Q: The target is Cullin-associated and neddylation-dissociated protein 1 from Neoptera, possibly a single domain of it: MFQGYPRELLPVTVPGIPSMHICLDFIPELMSQPSIEKQVFAVDLTSYLALRYTVPKSLSVARLAVNTLATLLGVLPSVSRAQLFTPVLSSLVRICRAFPPLVDDTVQLLLQLGRMCEAQKSLIGSMPSHADFESDMKLNEMLCDESRRTYIHILKEAVLKVQVY

The starting design is a 75-residue minibinder: SSEKDAKEFQAEVRFDVIVPPLLEDTSGLTPRQQELANRLSEIADRVDANGYKFESEEQLKEFIRLLDELEKEFQ

Predicted starting complex, target first:
């Protein structure tokens, strides 16, 4: 298992080592653990496996990752939500690049994330002013913008791949 | 063959994802962002009415240009 493995090495690791598809068997276990860092790692690993191994098993695991993120969006408090979703936005781009059938579910996920961040912005704006409030407001605003930017990028890549005319 | 099937499957994903639900979630959008989203929605509606095909290369280029502009608005 990838305990303590730097997530930043995945872009080199997954393309560079033979038979990395075996890691697909471990993604469900990683996603099930109550650790934001392990869940981020699992989604990111899935995204690179999806790009290298465009096969039905990779699609199934990628769909599991998107569905699990949708469940976690509904149950995580705002700080944990930001810790999970901020690093996986780029992973979702890669997943949709590999598997366009996941674009619709991923777009719906990112739109819901944006709605929740917008609602949180209103709540934070009604709180007494102090340093922790300002830091939380900035993080939430960045995530709101980044989720929408990510959605638009995913759509742009999908349009470029579709047959036209 | 499994790789070939995956590529063909990707090529058959249709414009269901082209009608962006940005207009369903307009809270927090600036007037410029809203204008771009409206123009994108107008093109998407015409694409839907045209059997999920762009009417011309010029319409496709304009759609991509608008997506680029909107993406820059969230930086």

What does the site look like?

A: It is mostly helical. The binder's helix 2 lies against the target's Val103, Val107 and Tyr151, while its helix 4 follows the target's Ile152, Lys156 and Val159 toward a loop bearing Val164. Charged target residues, including Arg115, Asp145 and Arg148, border this largely hydrophobic surface. All structures and effects on binding described here are computed, not measured. Each trial mutates the best binder so far, called the reference.

Q: Is Asp25 to Ala bad news for binding?

A: No, it is predicted to be neither good nor bad, so the starting design remains the reference. Alanine gives up a salt bridge to the target's Arg148 and contact with its Arg115. Meanwhile, binder Phe9 meets target Phe99, which may compensate.

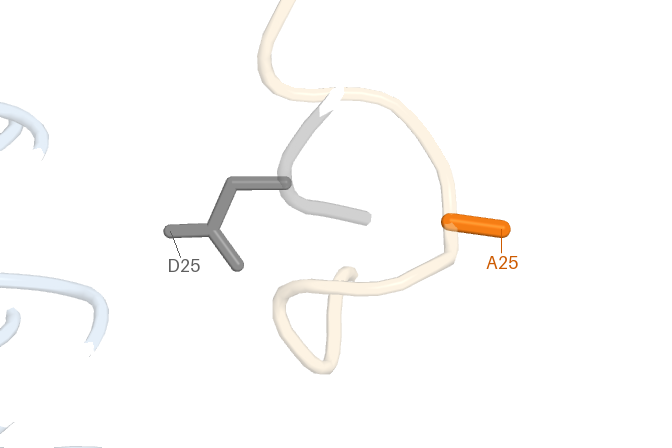
Asp25 to Ala, with the old binder laid onto the new pose: the old side chain is gray, the new one orange, and target residues, blue in close-ups, are too distant to appear here. Dashes in these pictures mark polar contacts in a single prediction; the description keeps to bonds found in a majority of the models.

Q: After Gln10 to Gly and Leu60 to Lys, does the binder attach better?

A: Yes, it is predicted to attach better, and both mutations enter the reference. Lys60 keeps leucine's contact with the target's Val164, adds its Leu160, and hydrogen-bonds to the backbone of its Leu160 and Val162. Lysine plausibly suits this spot because its long stem can pack while its amine reaches backbone carbonyls. Gly10 loses a faint contact with target Pro100, and binder Asp5 gains target Leu59 and Ser60. Neither mutation can be credited alone.

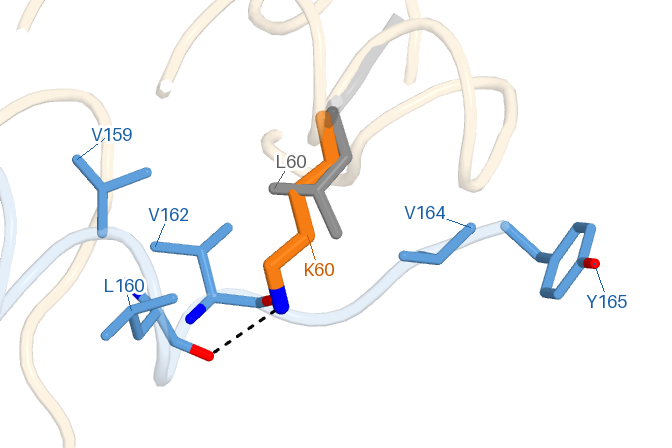
Leu60 to Lys beside target Leu160, Val162 and Val164.

Q: True or false: Val13 to Ser with Pro21 to Tyr would outperform the reference.

A: False, the predictions have them tied, and neither mutation is kept. Tyr21 rests against the target's Gln108 and Leu111, which proline only grazes, but Ser13 loses valine's contact with target Pro100. A gain and a loss may be cancelling.

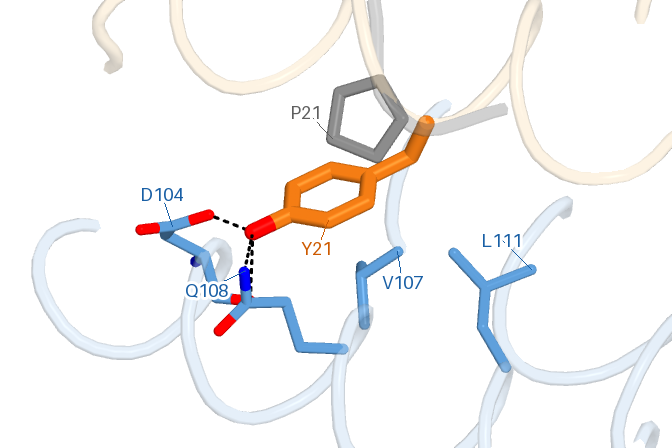
Pro21 to Tyr beside target Gln108 and Leu111.

Q: What is the net effect of Val13 to Ala?

A: A net gain in predicted binding, and Ala13 joins the reference. Its contact shifts from the target's Pro100 to Val103, and binder Leu22 gains target Ile152. A small nonpolar side chain may let this loop settle more snugly.

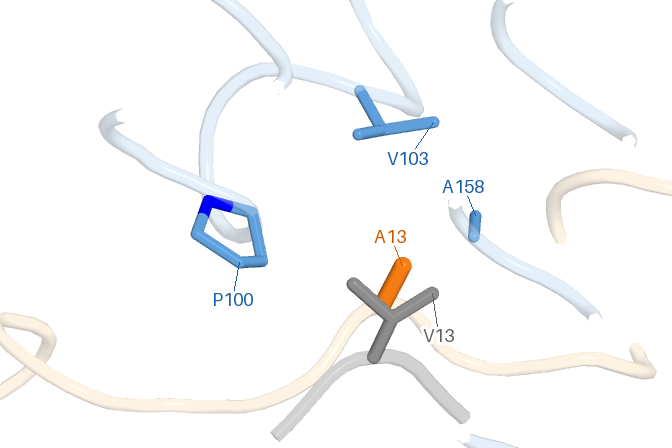
Val13 to Ala near target Pro100, Val103 and Ala158.

Q: Is Glu12 to Val likely to gain or lose affinity?

A: It is expected to lose affinity, so Glu12 stays. Glutamate only brushes the target's Pro100 and Lys161, and valine makes no lasting contact, so local packing explains little. Binder Asp5 also loses contacts with target Leu59 and Ser60, suggesting an indirect effect through the loop's shape.

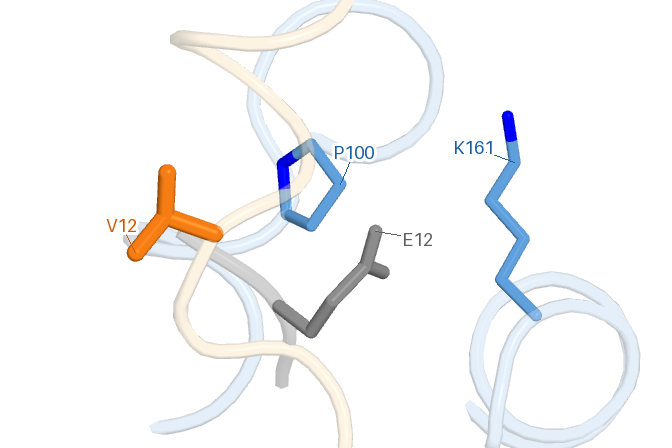
Glu12 to Val near target Pro100 and Lys161.

Q: Is Glu71 to Arg bad news for binding?

A: Yes, very bad news in the prediction, and it is dropped. On helix 4, Glu71 lies against the target's Arg149, hydrogen-bonds to its His153 and forms a salt bridge with its Lys156. Arginine would bring positive charge into that basic patch. Repulsion is only an inference, since the variant cannot be placed reliably on the target.

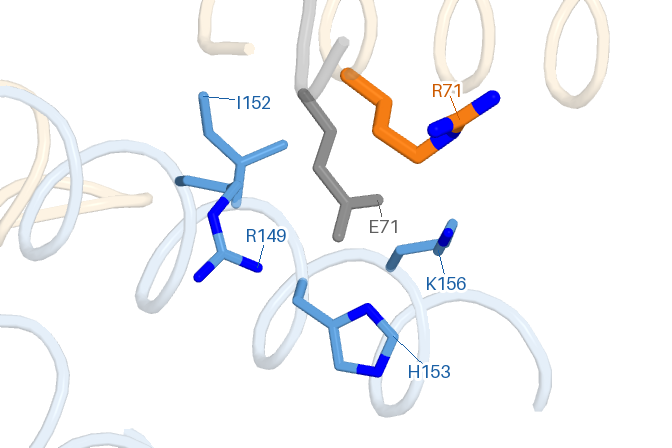
Glu71 to Arg, laid onto the earlier design's pose, with target Arg149, His153 and Lys156.

Q: With Glu12 to Lys and Asp25 to Ser, does the binder attach better?

A: No, it is modelled as attaching less well, and the reference stands. Neither new side chain holds on to the target, and Asp25's salt bridge, here to target Arg115, disappears. Binder Asp5 again loses contacts with target Leu59 and Ser60. That echoes the valine at position 12, although either mutation could contribute.

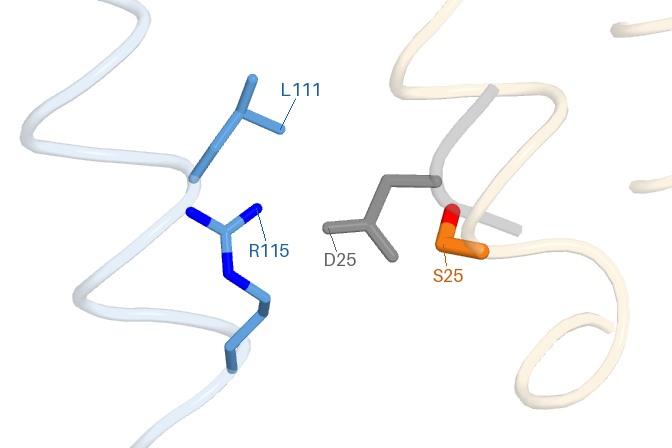
Asp25 to Ser near target Leu111 and Arg115.

Q: True or false: Phe9 to Tyr with Phe74 to Trp would outperform the reference.

A: False, it is predicted to underperform by a wide margin, and both are discarded. Phe9 nestles among the target's Thr54, Val55, Pro56, Leu59 and Phe99; tyrosine adds a hydrogen bond to the Thr54 backbone but loses Leu59. On helix 4, Trp74 trades packing against target Arg149 and Ile152 for a backbone hydrogen bond to Arg149. Both larger rings sacrifice hydrophobic contact, a possible cause of the drop.

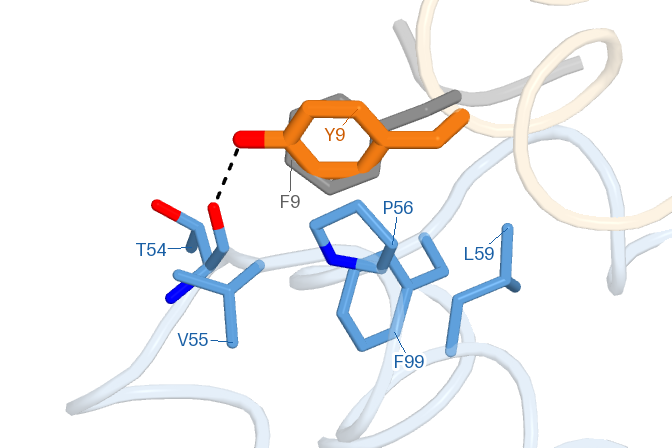
Phe9 to Tyr among target Thr54, Val55, Pro56, Leu59 and Phe99.

Q: What is the net effect of Glu71 to Trp?

A: A large net loss in predicted binding, so Glu71 stays. Again the variant has no trustworthy placement. Tryptophan is neutral, so repulsion cannot explain both replacements. Both are bulky and remove the acid that pairs with target Lys156, which suggests that glutamate's charge and fit matter.

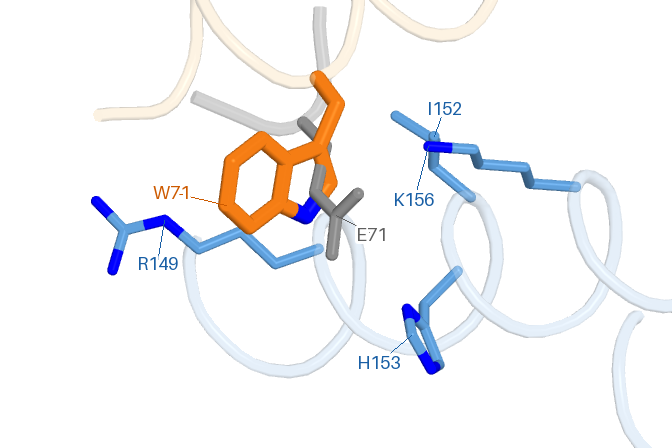
Glu71 to Trp with target Arg149, Ile152, His153 and Lys156.

Q: Assess whether Leu29 to Phe is likely to gain or lose affinity.

A: It is predicted to gain affinity, and Phe29 is carried forward. From this binder loop, leucine scarcely reaches the target's Arg148, whereas phenylalanine lies against it. Aromatic rings pair well with arginine's flat, charged end, which may account for the gain.

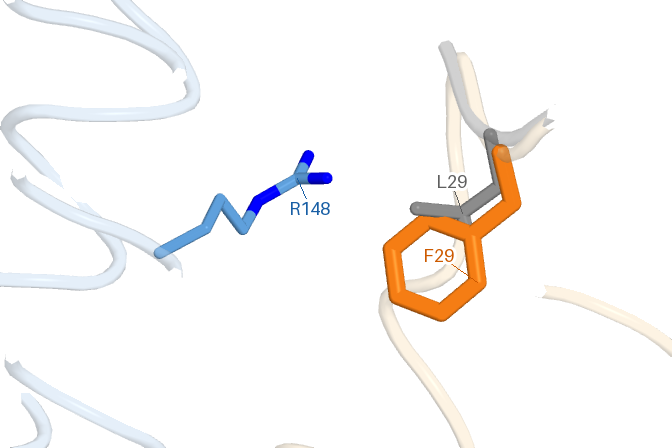
Leu29 to Phe beside target Arg148.

Q: Is Val17 to Asn bad news for binding?

A: No, the computed effect is neither good nor bad, and the reference is unchanged. On helix 2, valine packs against the target's Asp104, while asparagine only skims it. Binder Asp25 gains contact with target Arg115. Valine's packing against this acidic residue appears dispensable.

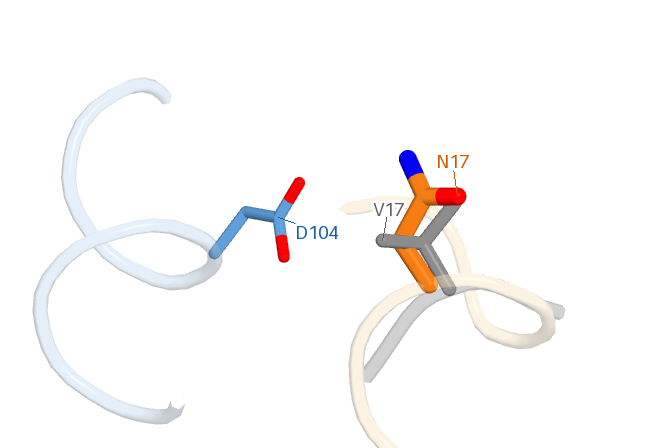
Val17 to Asn beside target Asp104.

Q: After Leu22 to Phe, does the binder attach better?

A: No, it is predicted to attach about as before, so Leu22 stays. Both side chains cover the target's Tyr151, Ile152 and Leu155, though the variant lacks a backbone hydrogen bond to Tyr151. This hydrophobic patch seems to accept either shape without rewarding extra size.

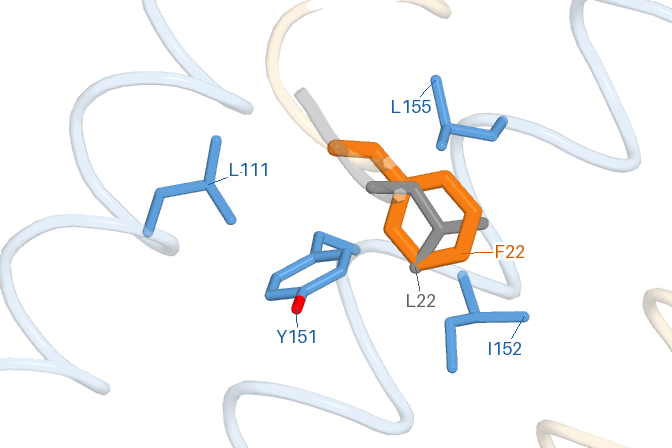
Leu22 to Phe against target Tyr151, Ile152 and Leu155.

Q: True or false: Val17 to Lys with Gln33 to Arg would outperform the reference.

A: True, it is predicted to outperform it and becomes the new reference. On helix 3, Gln33 has no stable partner, whereas Arg33 forms a salt bridge with the target's Asp145. Lys17 packs against target Asp104 as valine does, without a salt bridge. Both put positive charge near target acids, which plausibly helps, but their shares cannot be separated.

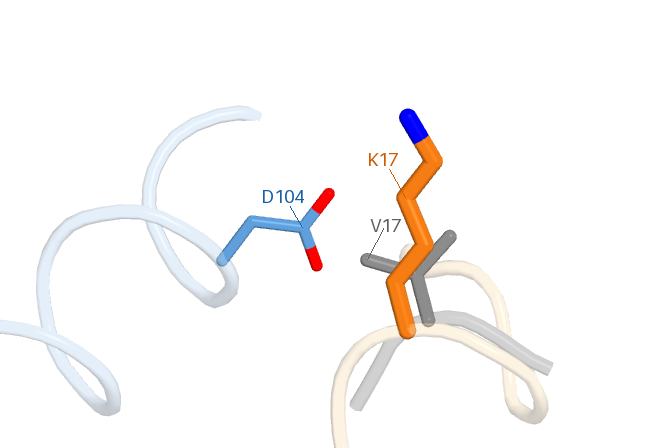
Val17 to Lys beside target Asp104.

Q: What is the net effect of Phe9 to Lys with Phe29 to Ile?

A: A large net loss in computed binding, and both phenylalanines stay. Lys9 abandons the whole patch around the target's Val55, Leu59 and Phe99, and Ile29 loses target Arg148. Lysine probably suits that nonpolar patch poorly, while isoleucine, like leucine before it, has no ring to offer the arginine.

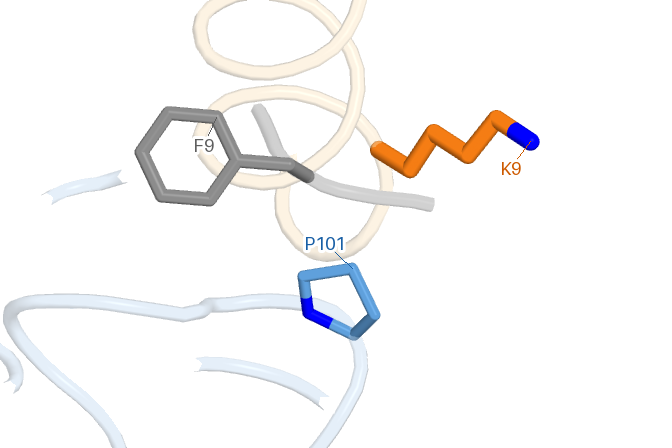
Phe9 to Lys, with the old binder laid onto the new pose, near target Pro101.

Q: Is Ile18 to Tyr likely to gain or lose affinity?

A: It is expected to lose affinity and is not kept. From helix 2, Ile18 spans the target's Val103, Asp104, Val107 and Leu155, with a backbone hydrogen bond to its Tyr151. Tyrosine gains target Ala158 but loses Asp104, Val107 and that bond. The long polar ring probably fits between these helices less well.

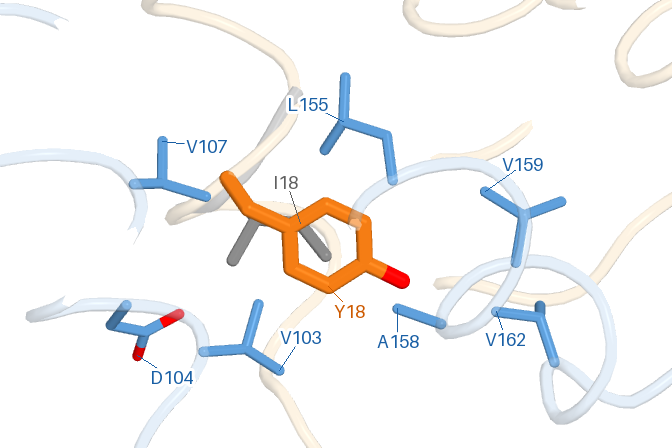
Ile18 to Tyr among target Val103, Val107, Leu155 and Ala158.

Q: Is Glu8 to Asp bad news for binding?

A: No, it is neutral in the prediction, and Glu8 stays. Either acid on helix 1 forms a salt bridge with the target's Arg63, so the shorter reach appears sufficient.

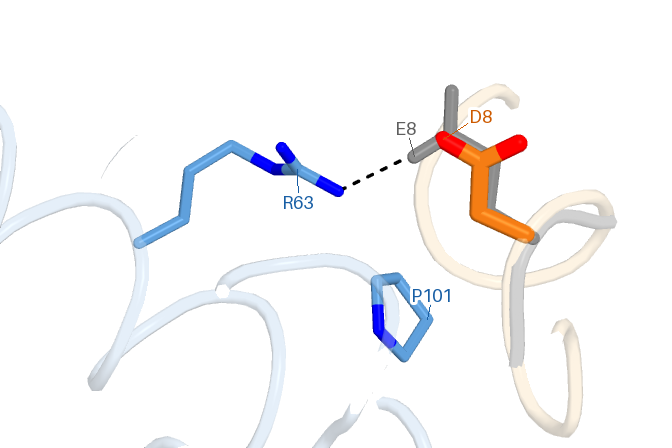
Glu8 to Asp near target Arg63 and Pro101.

Q: With Phe9 to Tyr alone, does the binder attach better?

A: No, it is predicted to attach less well, so Phe9 remains. Tyrosine again bonds to the backbone of target Thr54 and loses target Leu59, apparently a poor exchange. The drop is smaller than when Trp74 accompanies it, hinting that tryptophan carries its own cost, although the reference differs between those trials.

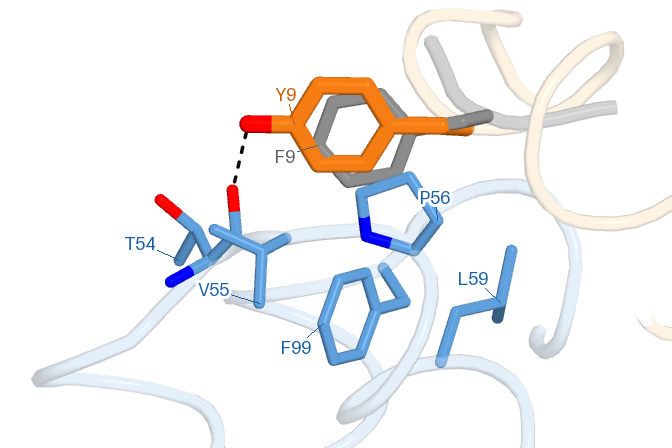
Phe9 to Tyr beside target Thr54, Leu59 and Phe99.

Q: True or false: Ala11 to Trp with Asp25 to Leu would outperform the reference.

A: False, it is predicted to fall far short, and neither is adopted. Ala11 hardly meets the target, while Trp11 presses against its Pro100, Val103, Ala158 and Lys161. Leu25 keeps some packing but forfeits salt bridges to target Arg115 and Arg148, and binder Glu8 loses its bridge to target Arg63. Tryptophan's bulk may displace helix 1, though the lost charge at position 25 could also matter.

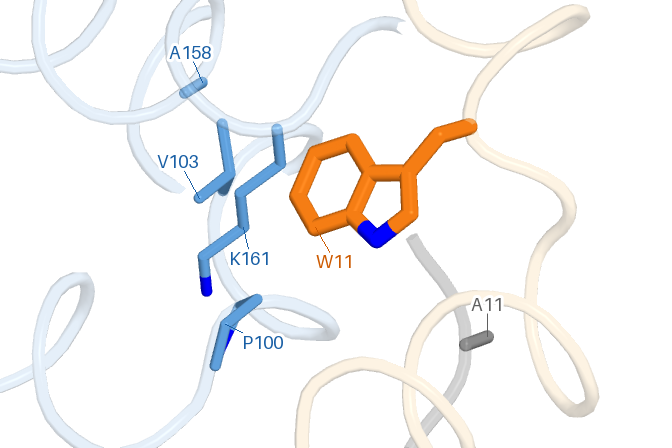
Ala11 to Trp, with the old binder laid onto the new pose, among target Pro100, Val103, Ala158 and Lys161.

Q: What is the net effect of Phe15 to Val with Glu55 to Pro?

A: A large net loss in predicted binding, so the reference holds. Local contacts do not explain it: Val15 keeps target Val159 and adds Val162, while Pro55, like glutamate, only grazes target Val164 and Tyr165. Binder Ile18 and Leu22 each lose some contact, so helix 2 may shift.

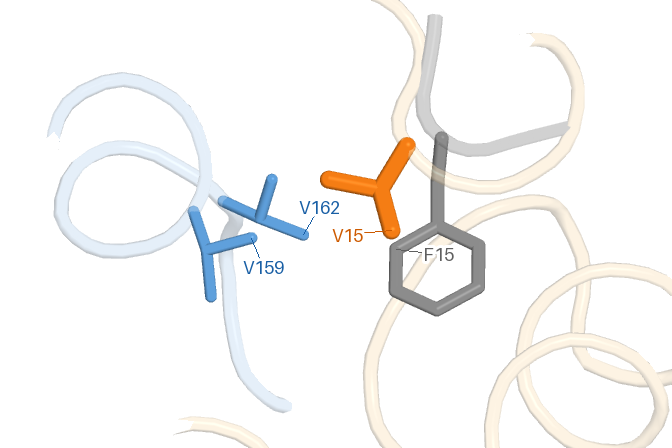
Phe15 to Val beside target Val159 and Val162.

Q: Which design is best overall?

A: The one carrying Gln10 to Gly, Val13 to Ala, Val17 to Lys, Leu29 to Phe, Gln33 to Arg and Leu60 to Lys. It is predicted to bind far better than the starting design, with a confidently modelled interface: SSEKDAKEFGAEARFDKIVPPLLEDTSGFTPRRQELANRLSEIADRVDANGYKFESEEQKKEFIRLLDELEKEFQ

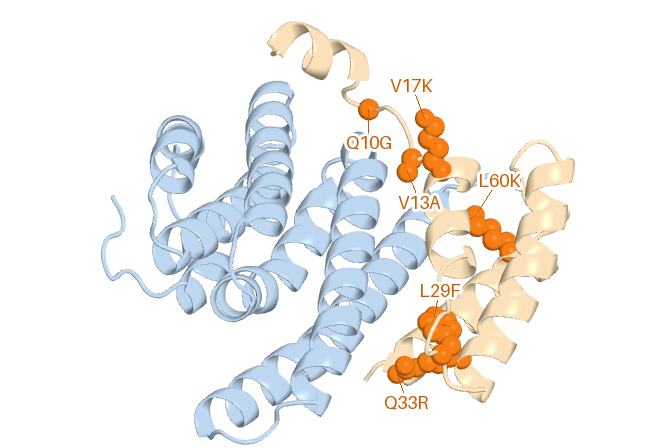
The final complex, with the target pale blue, the binder pale orange and side chains that differ from the start as orange spheres.

Q: What does this target want from a binder?

A: The predictions favor well-fitted nonpolar side chains: Phe9 on the target's Leu59 and Phe99 patch, a small Ala13 by its Val103, Ile18 between its Val107 and Leu155, and leucine or phenylalanine at position 22 by its Tyr151. They also favor a ring at position 29 against target Arg148.

Around these, they favor complementary charge, most clearly Glu71 facing target Lys156, while either acid serves at position 8 opposite target Arg63. Lys60 against the backbone of target Leu160 and Val162, Arg33 by target Asp145 and Lys17 by target Asp104 are supported only as parts of paired mutations.

They argue against replacing the binder's Glu71 or Glu12, and against tyrosine at positions 9 or 18. Tryptophan at 11 or 74, and Val15 with Pro55, are suspect on paired evidence. An added hydrogen bond or a larger side chain is not expected to help when it costs the packing and salt bridges already in place.